The target was the cell division protein BolA from Gammaproteobacteria.

Target sequence: MESDKIKEMLASALGDCDIEVDITGNKLVLRLVSDIFEGLSQVKRQKKVYAILNDMVTSGEVHAVTMYTSTPREIGR

Starting antibody Fv, numbered sequentially along each chain: VH: QVQLVQSGSELKKPGASVKVSCKASGYTFTDHYINWVRQAPGQGLEWMGWIDTIFGSPTYAQGFTGRFVFSLDTSVSTAYLQISSLKAEDTAVYYCARQADYDPEKGIFNDALDVWGQGTTVTVSS VL: DIQMTQSPSTLSASVGDRVTITCRASQSIDDDLAWYQQKPGKAPKLLIYKADYLESGVPSRFSGSGSGTEFTLTISSLQPDDFATYYCQQDETPPYTFGQGTKLEIK

This is the structural model for those sequences.
Amino acid sequence: MESDKIKEMLASALGDCDIEVDITGNKLVLRLVSDIFEGLSQVKRQKKVYAILNDMVTSGEVHAVTMYTSTPREIGR
Amino acid sequence: QVQLVQSGSELKKPGASVKVSCKASGYTFTDHYINWVRQAPGQGLEWMGWIDTIFGSPTYAQGFTGRFVFSLDTSVSTAYLQISSLKAEDTAVYYCARQADYDPEKGIFNDALDVWGQGTTVTVSS
Amino acid sequence: DIQMTQSPSTLSASVGDRVTITCRASQSIDDDLAWYQQKPGKAPKLLIYKADYLESGVPSRFSGSGSGTEFTLTISSLQPDDFATYYCQQDETPPYTFGQGTKLEIK
């Protein structure tokens, strides 16, 4: 599991998005800031991100994912 | 023992303000959005919007973008609905409701309202 | 905004009947639909989420089906406790609109 690969995968799928990735073993912590989340509940944001990561989660490469999703407006731009 | 307890009913005159509280217990308050739902006498349910309990970021349905304000006090696990410049047509029962979280056992992402407050009746009359 | 239309508006039925209530969305909501029961003077209670998942503690005589734009709530054998008003709600895209309700009355 590589941080740069995860960033590329997320950037390719989400477009304009600030992405921070922190990996500890098989645990993944993501901090994502993007206008793409505008109008979505936290659950729907998680659904969108999980769809991108699906193969890694189903394969067991990633055991746990923690996400912090926000819009630029929610965090003061 | 998950519950939402709302403040008591209010009788107000036109032009006044009201603030309804919704205190959560039995769960981690910041794990779930709080939604507000209006029900006018003899009418159906009307979604007013929600508030993100992490950022305090409200979203309002179009008819509620003016005199209606959602807010939080996370230190006491409480959401608030404030209505200013009250009108007779604001007479209704106002519900707070907890939005569902991701269900990892079933792999389900849904925003259904799984826990409801008992409702607060706001009556506006001259 | 996504319009949610329920039919019928009122339904009269007897204990033991099988009843079906329909909810129609003005555009596809996939399976993001919930059903609620409300008795007079009480808060709504979640029955069904994600079109066909039964909420914990809800009797198995309640079931939901559908996807896209057409959804049904079915009560397989009506009990006295089931006379209430029923609402659907889409939770695909805000605003999370409700149907206008179906009042289920004793015949």

All structures and binding effects described here were computed and should not be taken as experimental observations.

The first mutant carried light-chain Y96V, and its interaction with the target was predicted to suffer. In the starting design, light-chain Tyr96, in CDR-L3, lay only lightly against the target's Ser41 and Lys44. With valine there, the complex could not be modelled reliably, so no new contacts could be assigned. The aromatic ring may have supported neighbouring binder loops, but its marginal contact with the target did not by itself explain the loss. Tyr96 was retained.

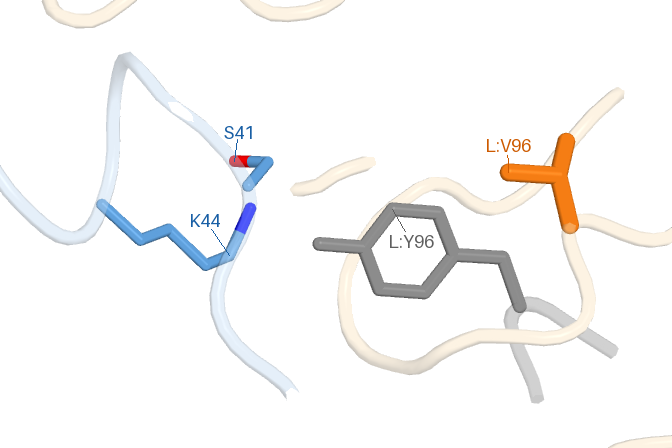
Light-chain Y96V beside the target's Ser41 and Lys44, with the old side chain in gray, the new one in orange and target residues in blue. Each close-up shows one of several predicted models, with close polar atoms joined by dashes; some don't hold up in repeat predictions, and the text doesn't count them.

With heavy-chain Y33V and N110V and light-chain D91K engineered in together, the binder was predicted to be a far looser partner. Heavy-chain Tyr33, in CDR-H1, had rested against the target's Ser41 and Gln42 and hydrogen-bonded to the Gln42 backbone. Heavy-chain Asn110 had only grazed the target's Val43, while the backbone of light-chain Asp91 had hydrogen-bonded to the target's Lys44. The mutant gave no dependable binding geometry. Valine lacks tyrosine's reach and hydroxyl, and a lysine near Lys44 could be repelled, but the loss could not be assigned to any one edit. None was kept.

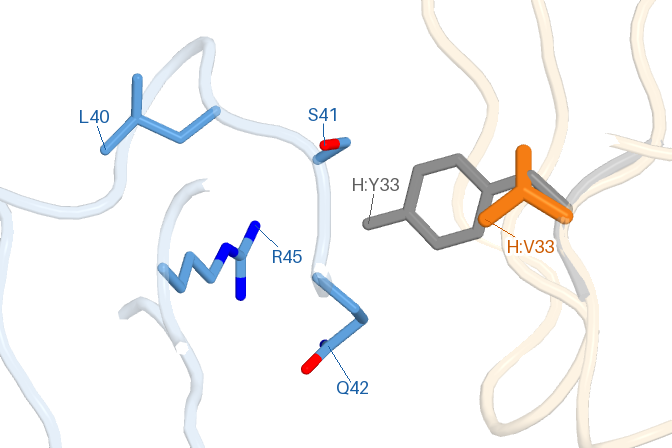
Heavy-chain Y33V, with the mutant laid onto the earlier design's pose, near the target's Leu40, Ser41, Gln42 and Arg45.

Introducing heavy-chain I54R raised predicted binding to the target. Ile54, in CDR-H2, had made no consistent contact, whereas the arginine hydrogen-bonded to the backbone of Thr69, in a strand of the target. A long side chain ending in hydrogen-bond donors probably reached a polar group that the short, nonpolar isoleucine could not use. This mutant became the best design so far.

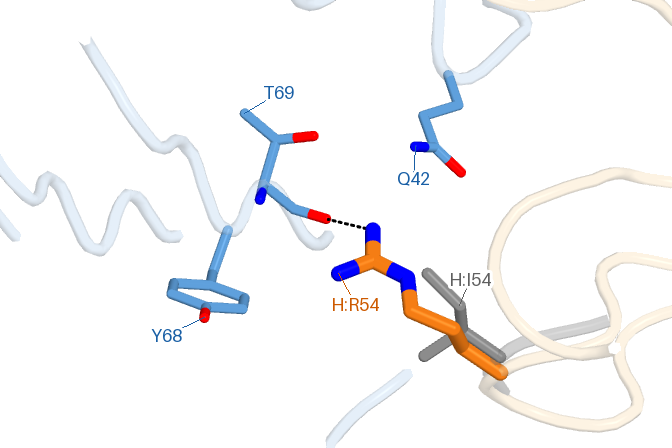
Heavy-chain I54R with the target's Gln42, Tyr68 and Thr69.

The interaction between the target and the heavy-chain F109Y mutant was predicted to weaken. Phe109, in CDR-H3, had lain against Val43, Gln46, Lys47 and Tyr50 along a target helix, and the tyrosine kept only the contact with Val43. Heavy-chain Tyr33 also lost its hydrogen bond to the target's Gln42 backbone. Heavy-chain Trp50 gained contact with the target's Leu40, and light-chain Lys50 was no longer close to the like charge of the target's Lys47, but these changes did not compensate. The added hydroxyl probably fitted poorly on a surface suited to a plain aromatic ring, and Phe109 was retained.

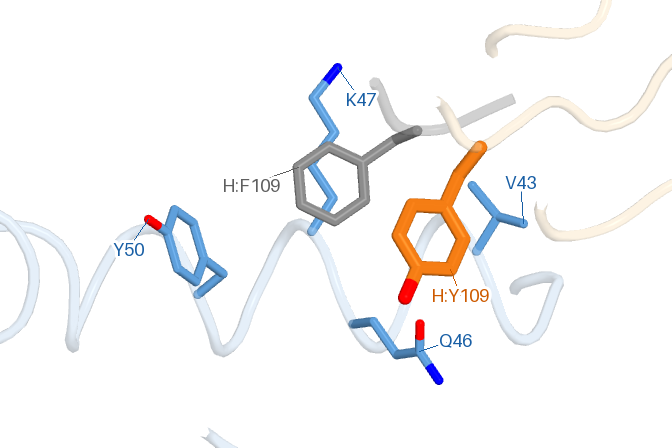
Heavy-chain F109Y with the target's Val43, Gln46, Lys47 and Tyr50.

When heavy-chain D31N, D52N and N110I were built into the best design so far, the model made it a tighter partner. Asp52, in CDR-H2, had sat near the target's Glu74, another negative charge. The neutral Asn52 hydrogen-bonded to that glutamate, as did heavy-chain Ser57. In CDR-H1, Asn31 formed a backbone hydrogen bond to the target's Gln42 where Asp31 had made no steady contact, while Ile110, like Asn110, only brushed the target's Val43. Heavy-chain Tyr33 moved its hydrogen bond from the target's Gln42 backbone to the Leu40 backbone, and heavy-chain Trp50 gained packing against Leu40. Relief of charge repulsion was a plausible contributor, although the edits were not tested separately. All three were carried forward.

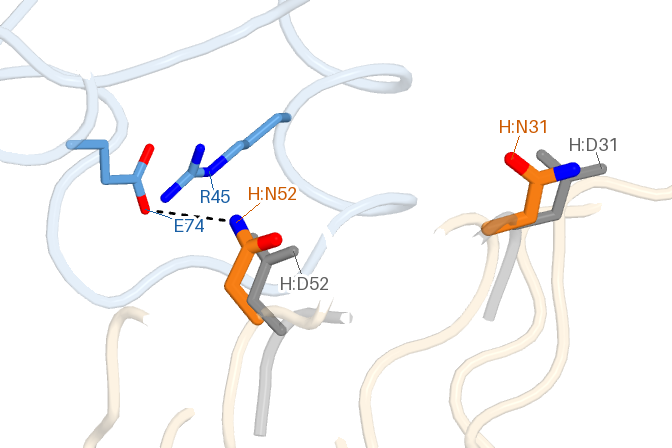
Heavy-chain D52N and D31N with the target's Arg45 and Glu74.

Introducing heavy-chain Y33D left predicted binding essentially intact. Tyr33 had hydrogen-bonded to the target's Leu40 backbone and packed against Ser41 and Gln42. The aspartate engaged Gln42 alone, packing against it and hydrogen-bonding to its backbone and side chain. Heavy-chain Thr30, Asn52 and Thr53 also gained contacts with this glutamine, while heavy-chain Asn31 and Asp101 lost their hydrogen bonds to it and Asn52 lost its bond to the target's Glu74. One polar network appeared to have replaced another of similar value, and the edit was not adopted.

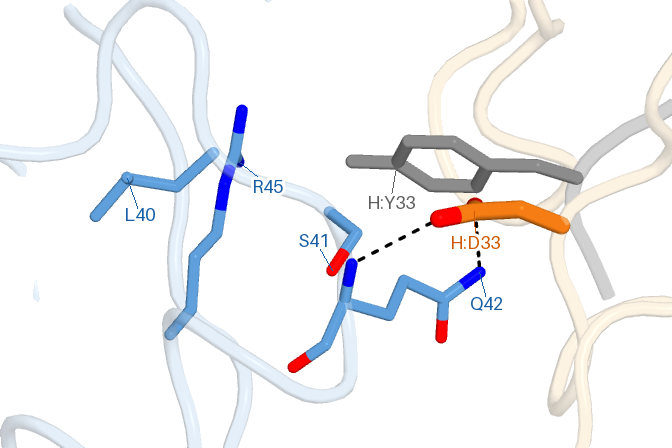
Heavy-chain Y33D with the target's Leu40, Ser41, Gln42 and Arg45.

With light-chain D91Y, the computed interaction suffered greatly. Asp91, in CDR-L3, had hydrogen-bonded through its backbone to the target's Lys44, and the mutant could not be placed on the target with confidence. Tyrosine has the same backbone groups, so that bond alone did not explain the result. A small acidic side chain may have suited the vicinity of the lysine or maintained the loop's shape, which would also fit the poor result of the earlier mutant containing D91K. Asp91 was retained.

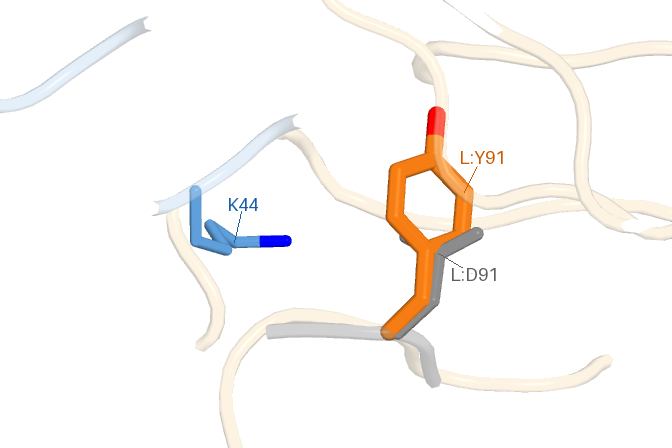
Light-chain D91Y with the target's Lys44.

Engineering heavy-chain F55Y into the binder gave the target a tighter predicted partner. Phe55, in CDR-H2, had packed against the target's Ser70, Glu74 and Ile75, where a strand and a helix lie together. Tyrosine preserved those contacts and extended them to the target's Thr69. The hydroxyl probably suited this partly polar surface, in contrast to the same substitution at heavy-chain position 109, where most of the ring's packing had been lost. The mutant became the best design so far.

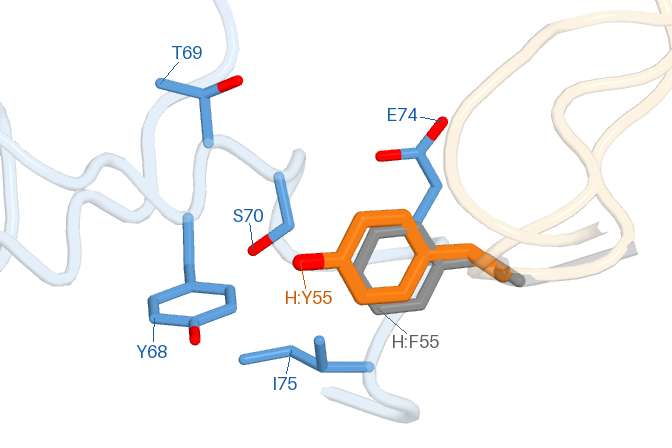
Heavy-chain F55Y with the target's Tyr68, Thr69, Ser70, Glu74 and Ile75.

Introducing heavy-chain Y102R sharply lowered predicted binding. Tyr102, in CDR-H3, had packed against the target's Tyr50, whereas the arginine found no lasting contact. The salt bridge between light-chain Asp32 and the target's Lys44 was also lost. The edit removed a contact between aromatic residues and added positive charge near a helix already bearing Lys44, Arg45 and Lys47, and either change could have contributed. Tyr102 was retained.

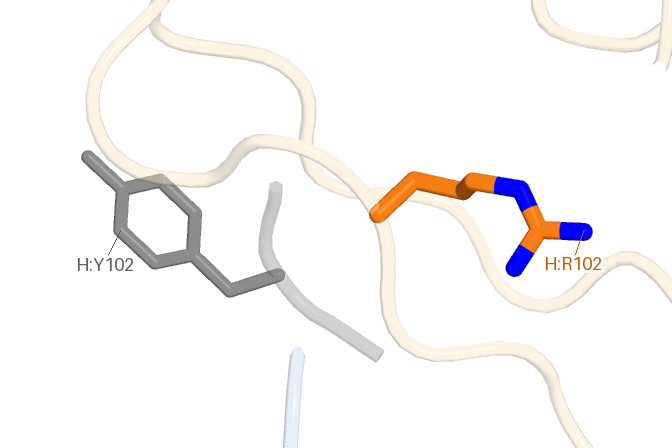
Heavy-chain Y102R, with the old binder laid onto the new pose and no target residue close enough to be drawn.

The modelled interaction of the heavy-chain D101R mutant with the target was much weaker. Asp101, in CDR-H3, had made only glancing contact with the target's Gln42, Val43 and Gln46. The arginine still skimmed Gln42 and Val43, but the adjacent heavy-chain Tyr102 no longer packed against the target's Tyr50. The cost therefore seemed largely indirect: replacing a short acid with a long base beside a positively charged helix may have displaced the loop. The edit was discarded.

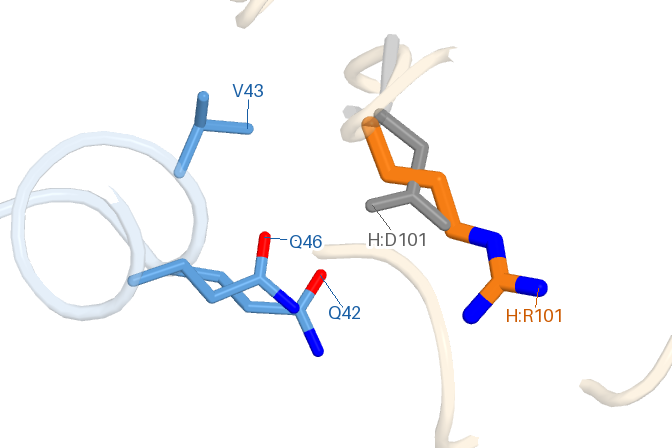
Heavy-chain D101R with the target's Gln42, Val43 and Gln46.

When heavy-chain Y33D was engineered into the design that now contained Tyr55, the binder was predicted to be an essentially unchanged partner. The aspartate again exchanged tyrosine's contacts with the target's Leu40 and Ser41 for hydrogen bonds to the backbone and side chain of Gln42. Heavy-chain Thr30 and Asn52 gained contacts with Gln42, and heavy-chain Trp50 reached the target's Gly39. These gains were apparently offset by the loss of the heavy-chain Asn31 bond to Gln42 and of the salt bridge from light-chain Asp32 to the target's Lys44. Tyr33 stayed in place.

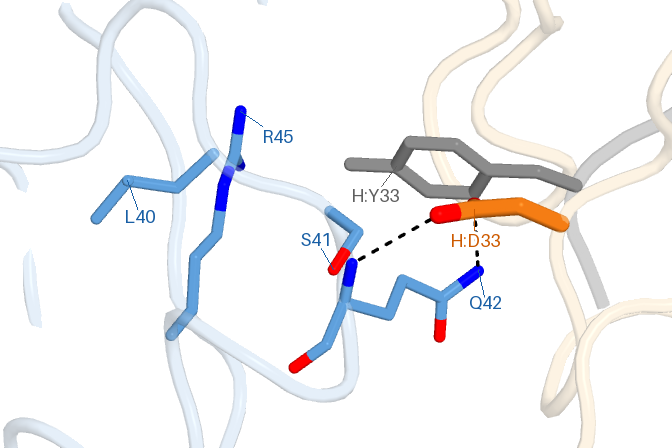
Heavy-chain Y33D with the target's Leu40, Ser41, Gln42 and Arg45.

Introducing heavy-chain D101G and G107F together with light-chain E55Q lowered predicted binding. Gly101 kept only a faint contact with the target's Val43, losing those that Asp101 had made with Gln42 and Gln46. Phe107 just reached the target's Tyr50, where Gly107 had made no steady contact, and light-chain position 55 did not engage the target with either residue. These small differences explained little. Adding one glycine and removing another may have altered the conformation of CDR-H3, but no single edit could be blamed, and none was kept.

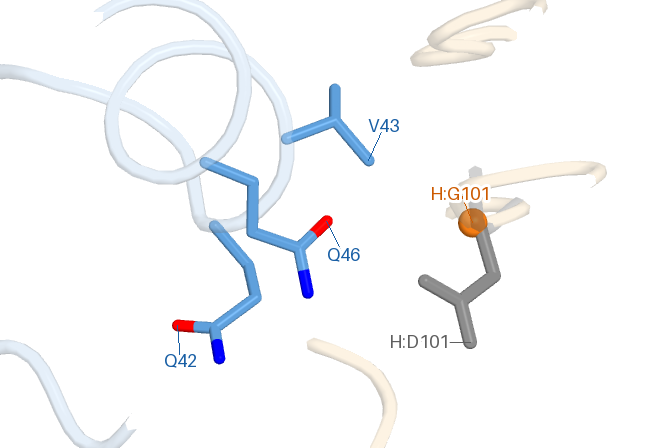
Heavy-chain D101G with the target's Gln42, Val43 and Gln46.

For the mutant combining heavy-chain Y55A and I110L with light-chain Y96V, the interaction was predicted to suffer severely. Heavy-chain Tyr55 had covered the target's Thr69, Ser70, Glu74 and Ile75. Heavy-chain Ile110 had lightly touched the target's Val43, and light-chain Tyr96 its Ser41 and Lys44. No reliable model of the new complex was obtained. Alanine would be too small to cover the surface used by Tyr55, but Y96V had already been unfavourable alone, so the contributions could not be separated. The best design so far was unchanged.

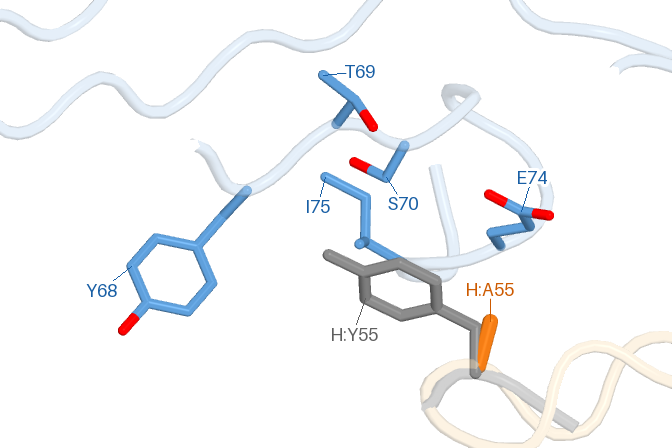
Heavy-chain Y55A, with the mutant laid onto the earlier design's pose, near the target's Tyr68, Thr69, Ser70, Glu74 and Ile75.

With heavy-chain Y33I engineered in, the binder was computed to be a much looser partner. Isoleucine still packed against the target's Ser41 and Gln42 but could not reproduce tyrosine's hydrogen bond to the Leu40 backbone. A new bond from heavy-chain Tyr55 to the target's Thr69 backbone did not make up the difference. Because aspartate had been tolerated here, whereas isoleucine and the valine-containing mutant fared badly, hydrogen bonding appeared to matter more than hydrophobic bulk at this position. The edit was not kept.

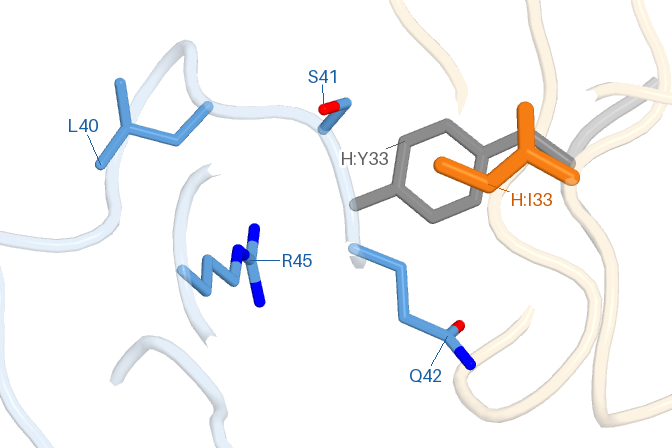
Heavy-chain Y33I with the target's Leu40, Ser41, Gln42 and Arg45.

Introducing heavy-chain Y33D, T53S and Q99I left predicted binding about where it had been. Asp33 once more concentrated its contacts on the target's Gln42. Ser53, in CDR-H2, hydrogen-bonded to that glutamine where Thr53 had made no steady contact, and the heavy-chain Thr30 backbone did likewise. Ile99, in CDR-H3, kept the slight contact of Gln99 with the target's Ser41 and added another with Val43. Heavy-chain Asn31 lost its bond to Gln42, and light-chain Asp32 its salt bridge to the target's Lys44. The result resembled that of Y33D alone, and the edits were not adopted.

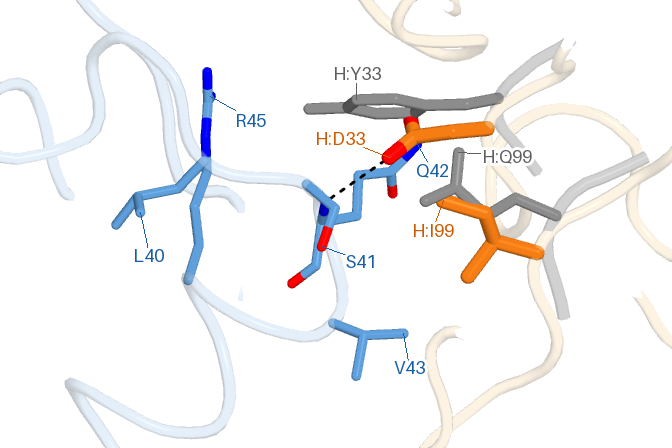
Heavy-chain Y33D and Q99I with the target's Leu40, Ser41, Gln42, Val43 and Arg45.

The best design overall carried heavy-chain D31N, D52N, I54R, F55Y and N110I, with the light chain unchanged. It was predicted to bind far better than the starting design, and its interface was modelled with confidence.

Final sequence: VH: QVQLVQSGSELKKPGASVKVSCKASGYTFTNHYINWVRQAPGQGLEWMGWINTRYGSPTYAQGFTGRFVFSLDTSVSTAYLQISSLKAEDTAVYYCARQADYDPEKGIFIDALDVWGQGTTVTVSS VL: DIQMTQSPSTLSASVGDRVTITCRASQSIDDDLAWYQQKPGKAPKLLIYKADYLESGVPSRFSGSGSGTEFTLTISSLQPDDFATYYCQQDETPPYTFGQGTKLEIK

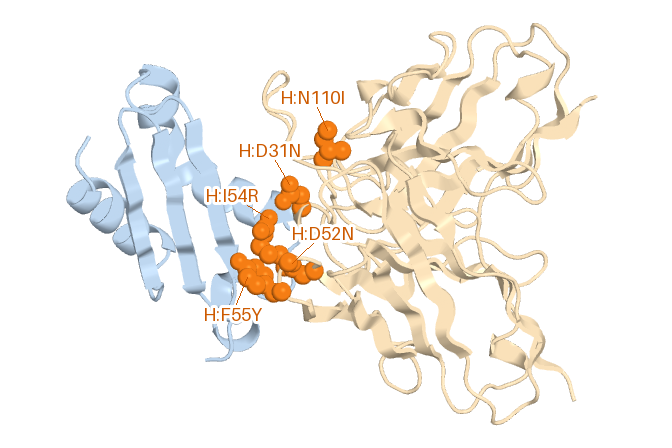
The whole final complex, with the target in pale blue, the binder in pale orange and side chains that differ from the start as orange spheres.

The predictions favoured aromatic CDR-H3 side chains against the target helix spanning Gln42 to Tyr50, with heavy-chain Phe109 across Val43, Gln46, Lys47 and Tyr50, and heavy-chain Tyr102 against Tyr50. Acidic residues surrounded the target's Lys44: heavy-chain Asp111 and light-chain Asp32 formed salt bridges to it, and light-chain Asp91 bonded to it through the backbone. At the target's Leu40 to Gln42, heavy-chain Trp50 supplied packing, while heavy-chain position 33 was best served by a hydrogen-bonding side chain, either tyrosine or aspartate.

Along the target's Tyr68 to Ser70 strand and the nearby Glu74 and Ile75, the models favoured tyrosine at heavy-chain position 55 and arginine at 54, which in the final complex packed against Tyr68. Neutral polar residues, such as heavy-chain Asn52 and Ser57, appeared to suit Glu74 better than a neighbouring acid. The predictions argued against arginine at heavy-chain 101 or 102, a hydroxyl on the ring at heavy-chain 109, aliphatic side chains at heavy-chain 33, and replacement of light-chain Asp91 or Tyr96, even though the latter made little direct contact with the target.